User: How can a minibinder grip a site made largely of polar loops and charged helix residues, with little exposed nonpolar surface? My target is the bacterial arsenate reductase ArsC.

Target sequence: MVMKKKILFLCTGNSCRSQMAEGWCRHLYPDDFEAFSAGTKKHGMNPYAIKVMKEEGVDISSHTSKTIDQLPAIDFDYVVTVCENAKENCPYLSGGLNFHKGFDDPPELTREMADEEDILTVYRRVRDEIKNFISGLKDLE

Starting binder: PSLEEQAIEYMKELAIKEGKKYLGIDVKDEEIELEIFEDDYGFSAELSYKDENHKIIGHLLLPVGSNIVHVVIALEEEGEILPVIAYKKLN

The two are predicted to dock like this:
Amino acid sequence: MVMKKKILFLCTGNSCRSQMAEGWCRHLYPDDFEAFSAGTKKHGMNPYAIKVMKEEGVDISSHTSKTIDQLPAIDFDYVVTVCENAKENCPYLSGGLNFHKGFDDPPELTREMADEEDILTVYRRVRDEIKNFISGLKDLE
Amino acid sequence: PSLEEQAIEYMKELAIKEGKKYLGIDVKDEEIELEIFEDDYGFSAELSYKDENHKIIGHLLLPVGSNIVHVVIALEEEGEILPVIAYKKLN
């Protein structure tokens, strides 16, 4: 009878960081949270993000990126912005409890990298940092 | 053809090939929907196909300055998803 809390992860692009956060939240807390994600601009899902999440048994391959206006018309209990304010134009959504936990942007950090393993190392680091953050979400009560 | 055109063709070919192999369907090119994105990270696209019993979603990334396209195809039948991860060096 306990209703799940609705949690929204926001980023600029919704192809990597917010999708990883949604995936981790759905995987770790399927009974506690109903997880959503969106961005300010529509981007395609990032194949590196999908690959590194699959390495941890979290399949986000069927996800698609979306903008805030493509979200269902619901009231979110929590809104978590995961991009870096100082380096990006992070979105804000009024309503609900708003939190901000900035993570490095894997596409930006790897933009000039040629070696796939070096690229994946960056994505894995951010994947794991996001996992650690999501693991603490139950403490938000 | 441009690297971007080659990337899209590779994703389409992969979706059709894997769709036949794993779902047993013959997807025609005209049944595929594409959405193109271009941003600071590179050239990206999303492929979608759906029929009564099957769904295919493809994602590609061709990073800025790269000739290696990365593709993920999600093949879905009756709620079960099989991801296929691939990459190819383009000419």

Reply: It has to cover the available nonpolar surface while satisfying the polar groups it buries. This binder lays a sheet across the target's Lys42 to Lys54 stretch and its Ser61 to Thr64 loop. All structures and outcomes here are computed predictions, with no assay behind them. Each round is compared with the parent, the best design so far.

User: How does predicted affinity change with E35Y/L61A?

Reply: It falls sharply, so the parent stays. Binder Glu35 forms a salt bridge with target Lys42, and binder Leu61 rests on target Pro47 and Tyr48. The variant has no reliable pose. Losing the charge or shrinking the leucine could each be responsible.

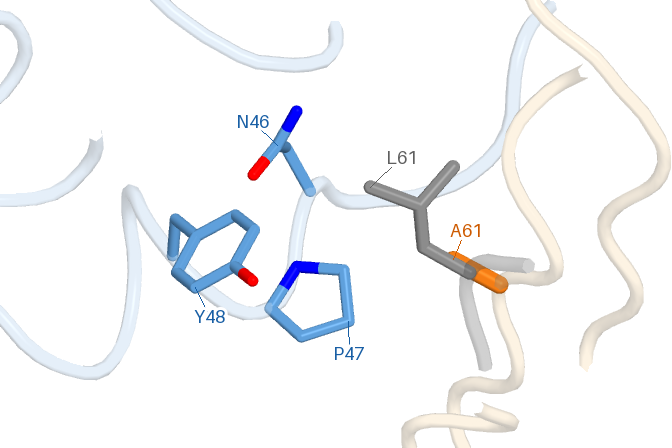
Binder L61A near target Asn46, Pro47 and Tyr48, with the old side chain gray, the new one orange and target residues blue. Throughout, dashed lines are the polar contacts of just the one model drawn; the discussion ignores those that don't recur across predictions.

User: In what direction, if any, would F37L/I81L move binding?

Reply: Steeply downward in the prediction, and neither is kept. Binder Phe37 covers target Lys42, His43 and Gly44, while binder Ile81 only grazes the site. Removing the ring is a plausible cause, but the mutations come together and the variant cannot be placed with confidence.

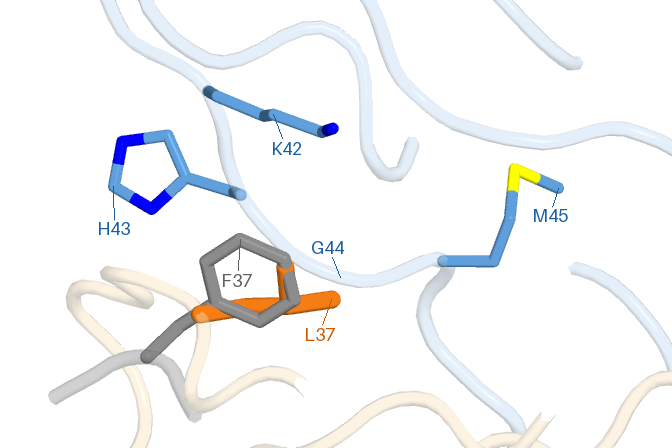
F37L, overlaid on the parent's pose, with target Lys42 through Met45.

User: What happens to affinity when I85F is introduced?

Reply: Predicted affinity rises greatly, making this the parent. Binder Ile85 touches only target Lys51, whereas phenylalanine also reaches Ile50 and Lys54. The ring probably suits the nonpolar surface formed by isoleucine and the lysines' carbon chains. Elsewhere, binder Tyr41 gains a hydrogen bond to target Glu108 and contact with Arg111.

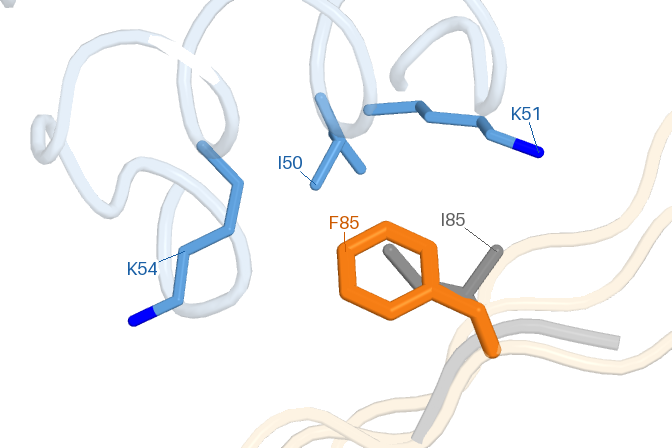
I85F with target Ile50, Lys51 and Lys54.

User: Does D40G/Y87E lose or gain affinity against the parent?

Reply: It gains predicted affinity, and both mutations carry forward. Binder Asp40 brushes target Arg111, while glycine makes no lasting contact. Binder Tyr87 has no steady partner, and its replacement sits near the like-charged target Glu116. These contacts do not explain the gain.

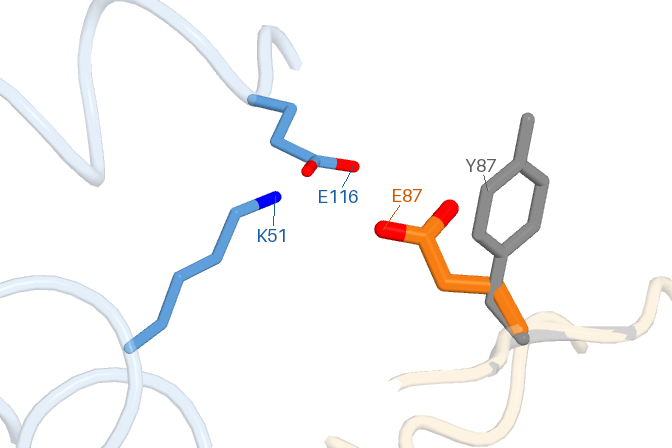
Y87E with target Lys51 and Glu116.

User: Is F85D/E87P likely to strengthen binding?

Reply: No, it is predicted to weaken it greatly, and is dropped. Binder Asp85 forms a salt bridge with target Lys51 but gives up the ring's broad packing. Binder Pro87 removes the charge near target Glu116, yet may distort its strand. Either could contribute.

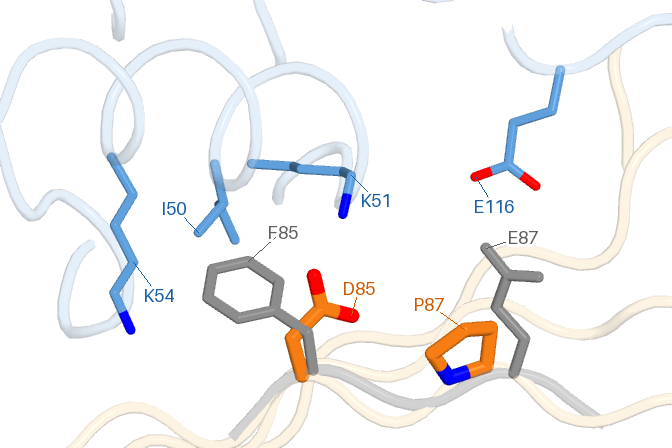
F85D/E87P with target Ile50, Lys51, Lys54 and Glu116.

User: Describe the change in affinity from E35F/L61Y.

Reply: Predicted affinity falls, and the parent stands. Binder Phe35 forfeits the salt bridge to target Lys42, while binder Tyr61 keeps leucine's contacts with target Pro47 and Tyr48. Tyrosine may fit less well there, but its effect is not isolated.

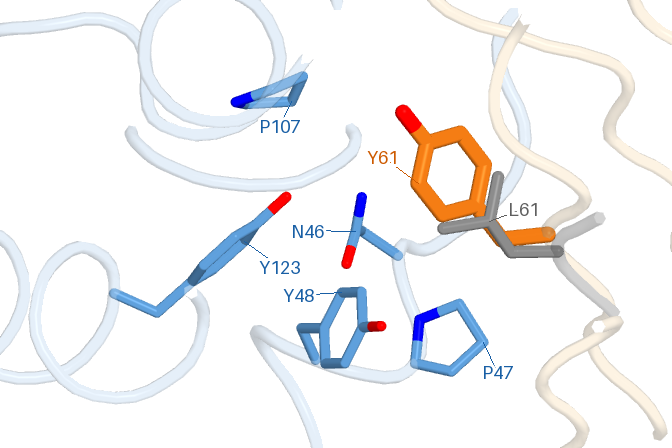
L61Y with target Asn46, Pro47, Tyr48, Pro107 and Tyr123.

User: Which way, if any, would H59F/E87A move binding?

Reply: Far downward in the model, so both are discarded. Binder His59 lies against target Met45 and Ile50 and hydrogen-bonds to the backbone of Ser61 and His63. Phenylalanine keeps the packing but cannot make those bonds, a likely cost. However, binder Ala87, which has no steady contact, arrives with it, and contacts shift elsewhere.

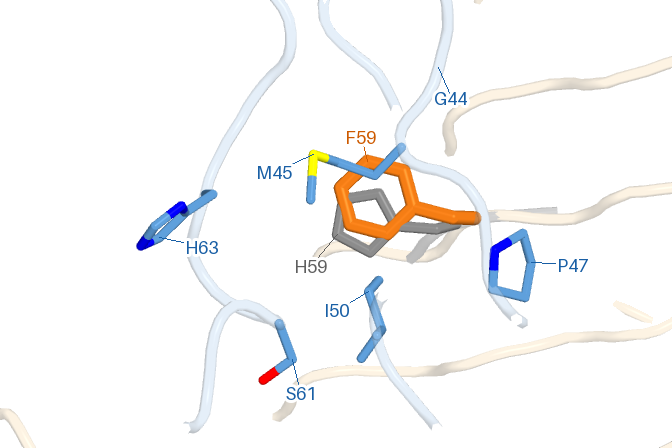
H59F with target Met45, Ile50, Ser61 and His63.

User: What does introducing Y22H/D39P do to affinity?

Reply: Computed affinity rises, and this becomes the parent. Binder position 22 stays out of steady contact. Binder Pro39 loses aspartate's hydrogen bond to target His43 but still touches it. New hydrogen bonds join binder Gly40, Tyr41 and Ser44 to target Arg111, Ser15 and the His43 backbone, respectively, while Tyr41 leaves target Glu108 and Arg111. Proline may reshape the loop, though neither mutation is tested alone.

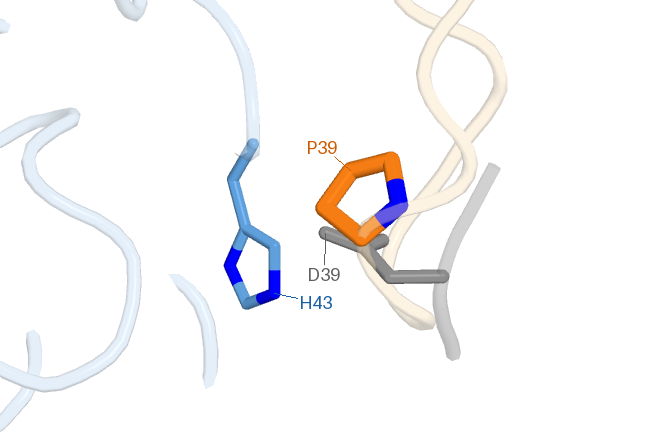
D39P with target His43.

User: Does E35W/I81V gain or lose affinity?

Reply: Neither, by prediction, so the parent stays. Binder Trp35 loses the salt bridge to target Lys42, and binder Val81 settles against target Ser62, which isoleucine only skims. The bridge seems dispensable, unless the two effects cancel.

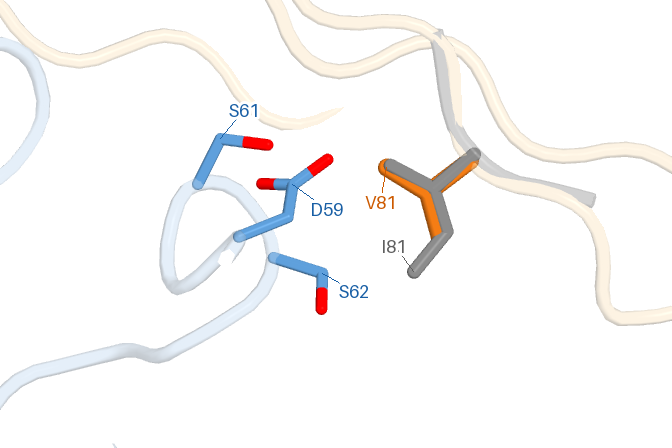
I81V with target Asp59, Ser61 and Ser62.

User: Is I57L likely to tighten binding?

Reply: No, it is predicted to be neutral and is not kept. Both side chains lie against target Ser62 and Thr64. Binder His59 loses its bond to the target His63 backbone without evident cost.

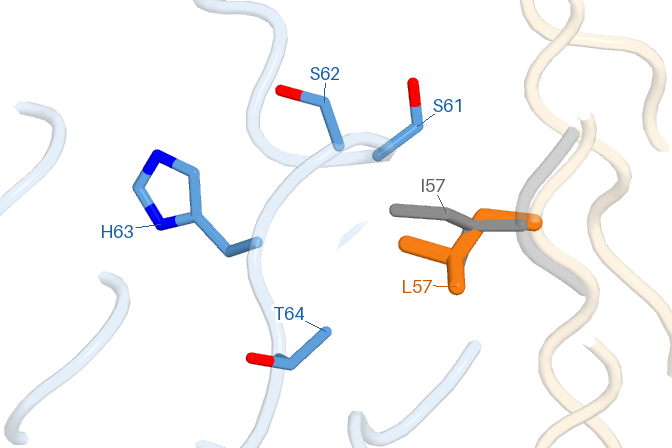
I57L with target Ser61 through Thr64.

User: Describe how affinity responds to P83L.

Reply: Predicted affinity falls, so proline stays. Binder Pro83 meets target Lys54 and Asp59; leucine meets Lys54 and Ser61. Binder Glu46 and Ile57 lose target Thr64, and the bond to target His63 goes too, suggesting that the larger side chain nudges the sheet away from that loop.

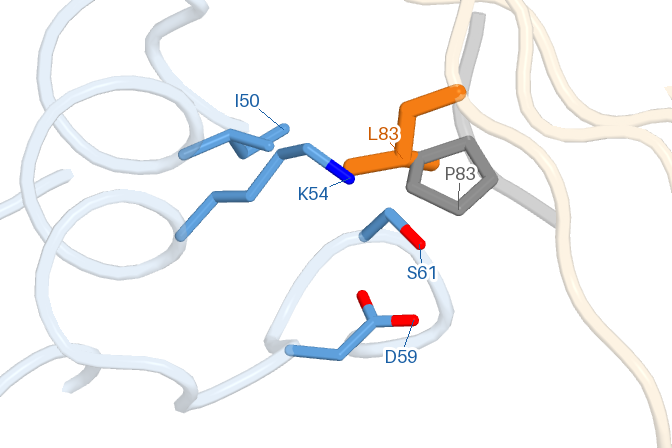
P83L with target Ile50, Lys54, Asp59 and Ser61.

User: In what direction, if any, does H70D shift binding?

Reply: Modelled binding stays put, as does the parent. Like histidine, binder Asp70 touches target Pro47 and Tyr48 and hydrogen-bonds to Tyr48. Keeping these contacts apparently matters more than the like charge of nearby target Glu116.

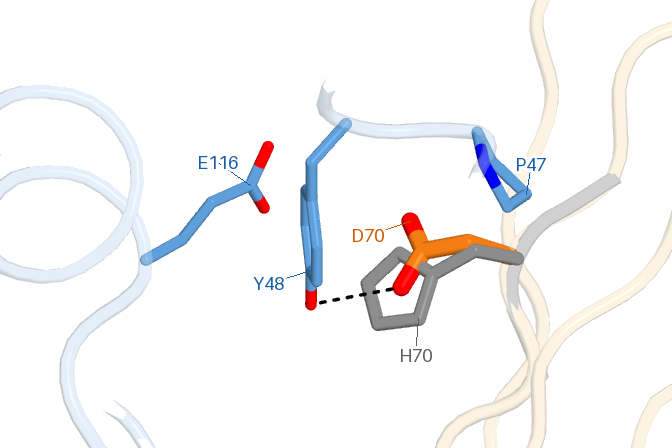
H70D with target Pro47, Tyr48 and Glu116.

User: What happens to affinity with F37D/P39S?

Reply: It is predicted to fall, and the pair is dropped. Binder Asp37 still meets target Lys42, His43 and Gly44, and binder Ser39 still meets His43. With the partners unchanged, the cause may be lost aromatic surface, a looser loop, or both.

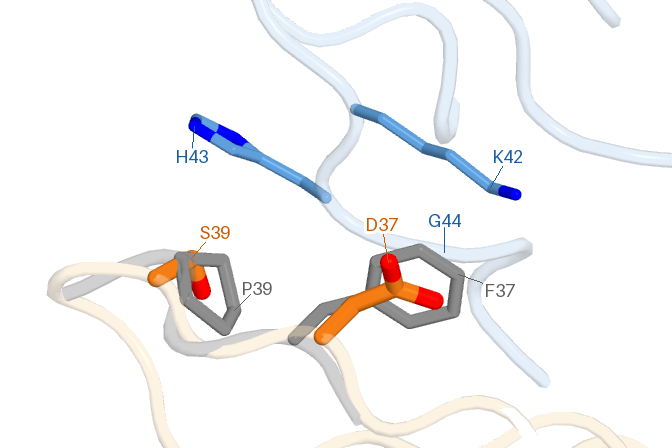
F37D/P39S with target Lys42, His43 and Gly44.

User: Does A74S lose or gain affinity relative to the parent?

Reply: Neither gain nor loss is predicted, and alanine stays. Binder Ser74 keeps the contact with target Ser61 and adds a hydrogen bond, which may only repay the cost of taking a hydroxyl out of water.

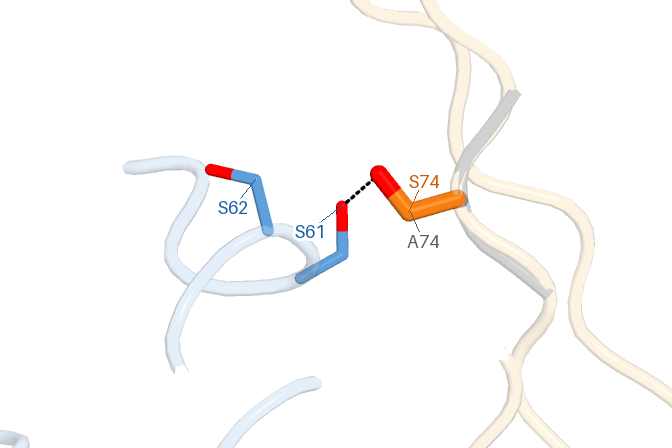
A74S with target Ser61 and Ser62.

User: Would I57L/V72L strengthen binding?

Reply: No, much weaker binding is expected, so the parent remains. Binder Leu57 keeps its partners and is neutral alone, which points to V72L. Binder Val72 sits on target Pro47 and Ile50, whereas leucine trades Pro47 for Ser61. Binder His59, Pro83 and Phe85 also lose contacts, suggesting that the extra bulk wedges the surfaces apart.

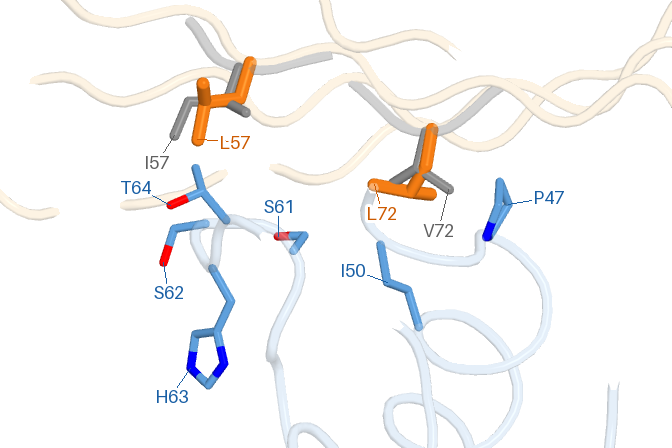
I57L/V72L with target Pro47, Ile50 and Ser61 through Thr64.

User: Describe the effect of H59M on affinity.

Reply: Predicted affinity falls sharply, and histidine is retained. Binder Met59 touches target Met45, Ile50 and Ser61 but lacks histidine's bonds to the target backbone, and binder Ile57 loses target Thr64. As with phenylalanine, nonpolar packing seems unable to replace that polar anchoring.

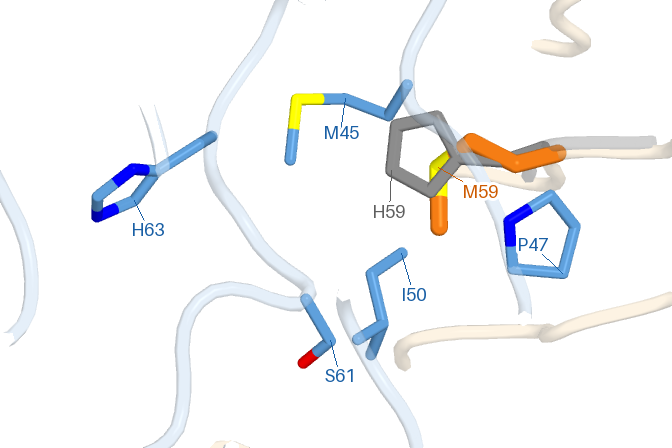
H59M with target Met45, Pro47, Ile50, Ser61 and His63.

User: Which way, if any, would E46N/I81A move binding?

Reply: Neither way in the prediction, so the parent holds. Binder Glu46 rests on target Thr64, which asparagine hardly reaches, and binder position 81 stays marginal. Binder Ile57 also loses Thr64, perhaps offset by a new hydrogen bond from binder Glu76 to target Ser62.

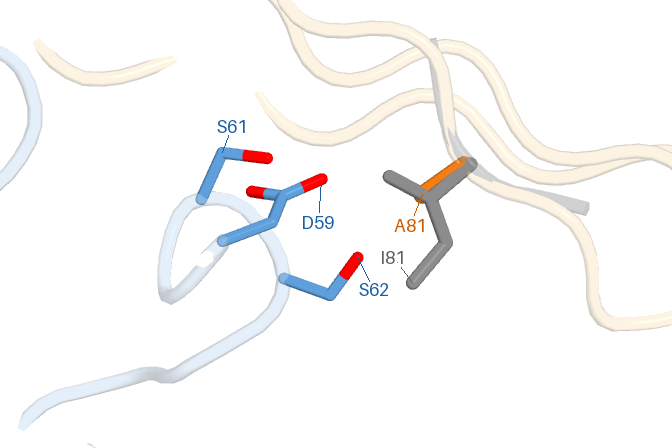
I81A with target Asp59, Ser61 and Ser62.

User: Which design ranks best overall, and what does this target want?

Reply: The best carries Y22H/D39P/D40G/I85F/Y87E and is predicted to bind far better than the start, with a confidently modelled interface.

Best sequence: PSLEEQAIEYMKELAIKEGKKHLGIDVKDEEIELEIFEPGYGFSAELSYKDENHKIIGHLLLPVGSNIVHVVIALEEEGEILPVFAEKKLN

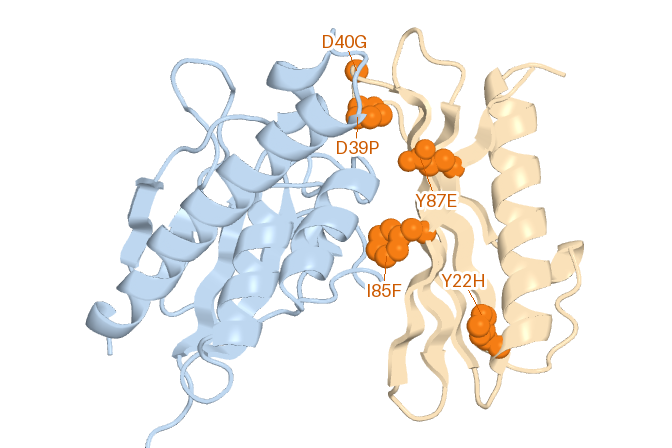
The final complex, with the target pale blue, the binder pale orange and side chains that differ from the start as orange spheres.

The predictions most clearly favor phenylalanine at binder position 85, spanning target Ile50, Lys51 and Lys54, and histidine at binder position 59, combining packing with bonds to the target backbone. They also favor compact residues nearby, the binder's Val72 and Pro83.

With less certainty, since the evidence comes from paired mutations, they favor binder Phe37 over target Lys42 to Gly44, binder Leu61 on target Pro47 and Tyr48, and Pro39 and Gly40 in the binder's loop. Binder positions 35, 46, 57, 70, 74 and 81 tolerate some change.

They disfavor nonpolar replacements for the binder's His59, extra bulk at 72 or 83, and probably aspartate in place of the rings at 37 or 85. An added salt bridge or hydrogen bond does not by itself ensure better predicted binding.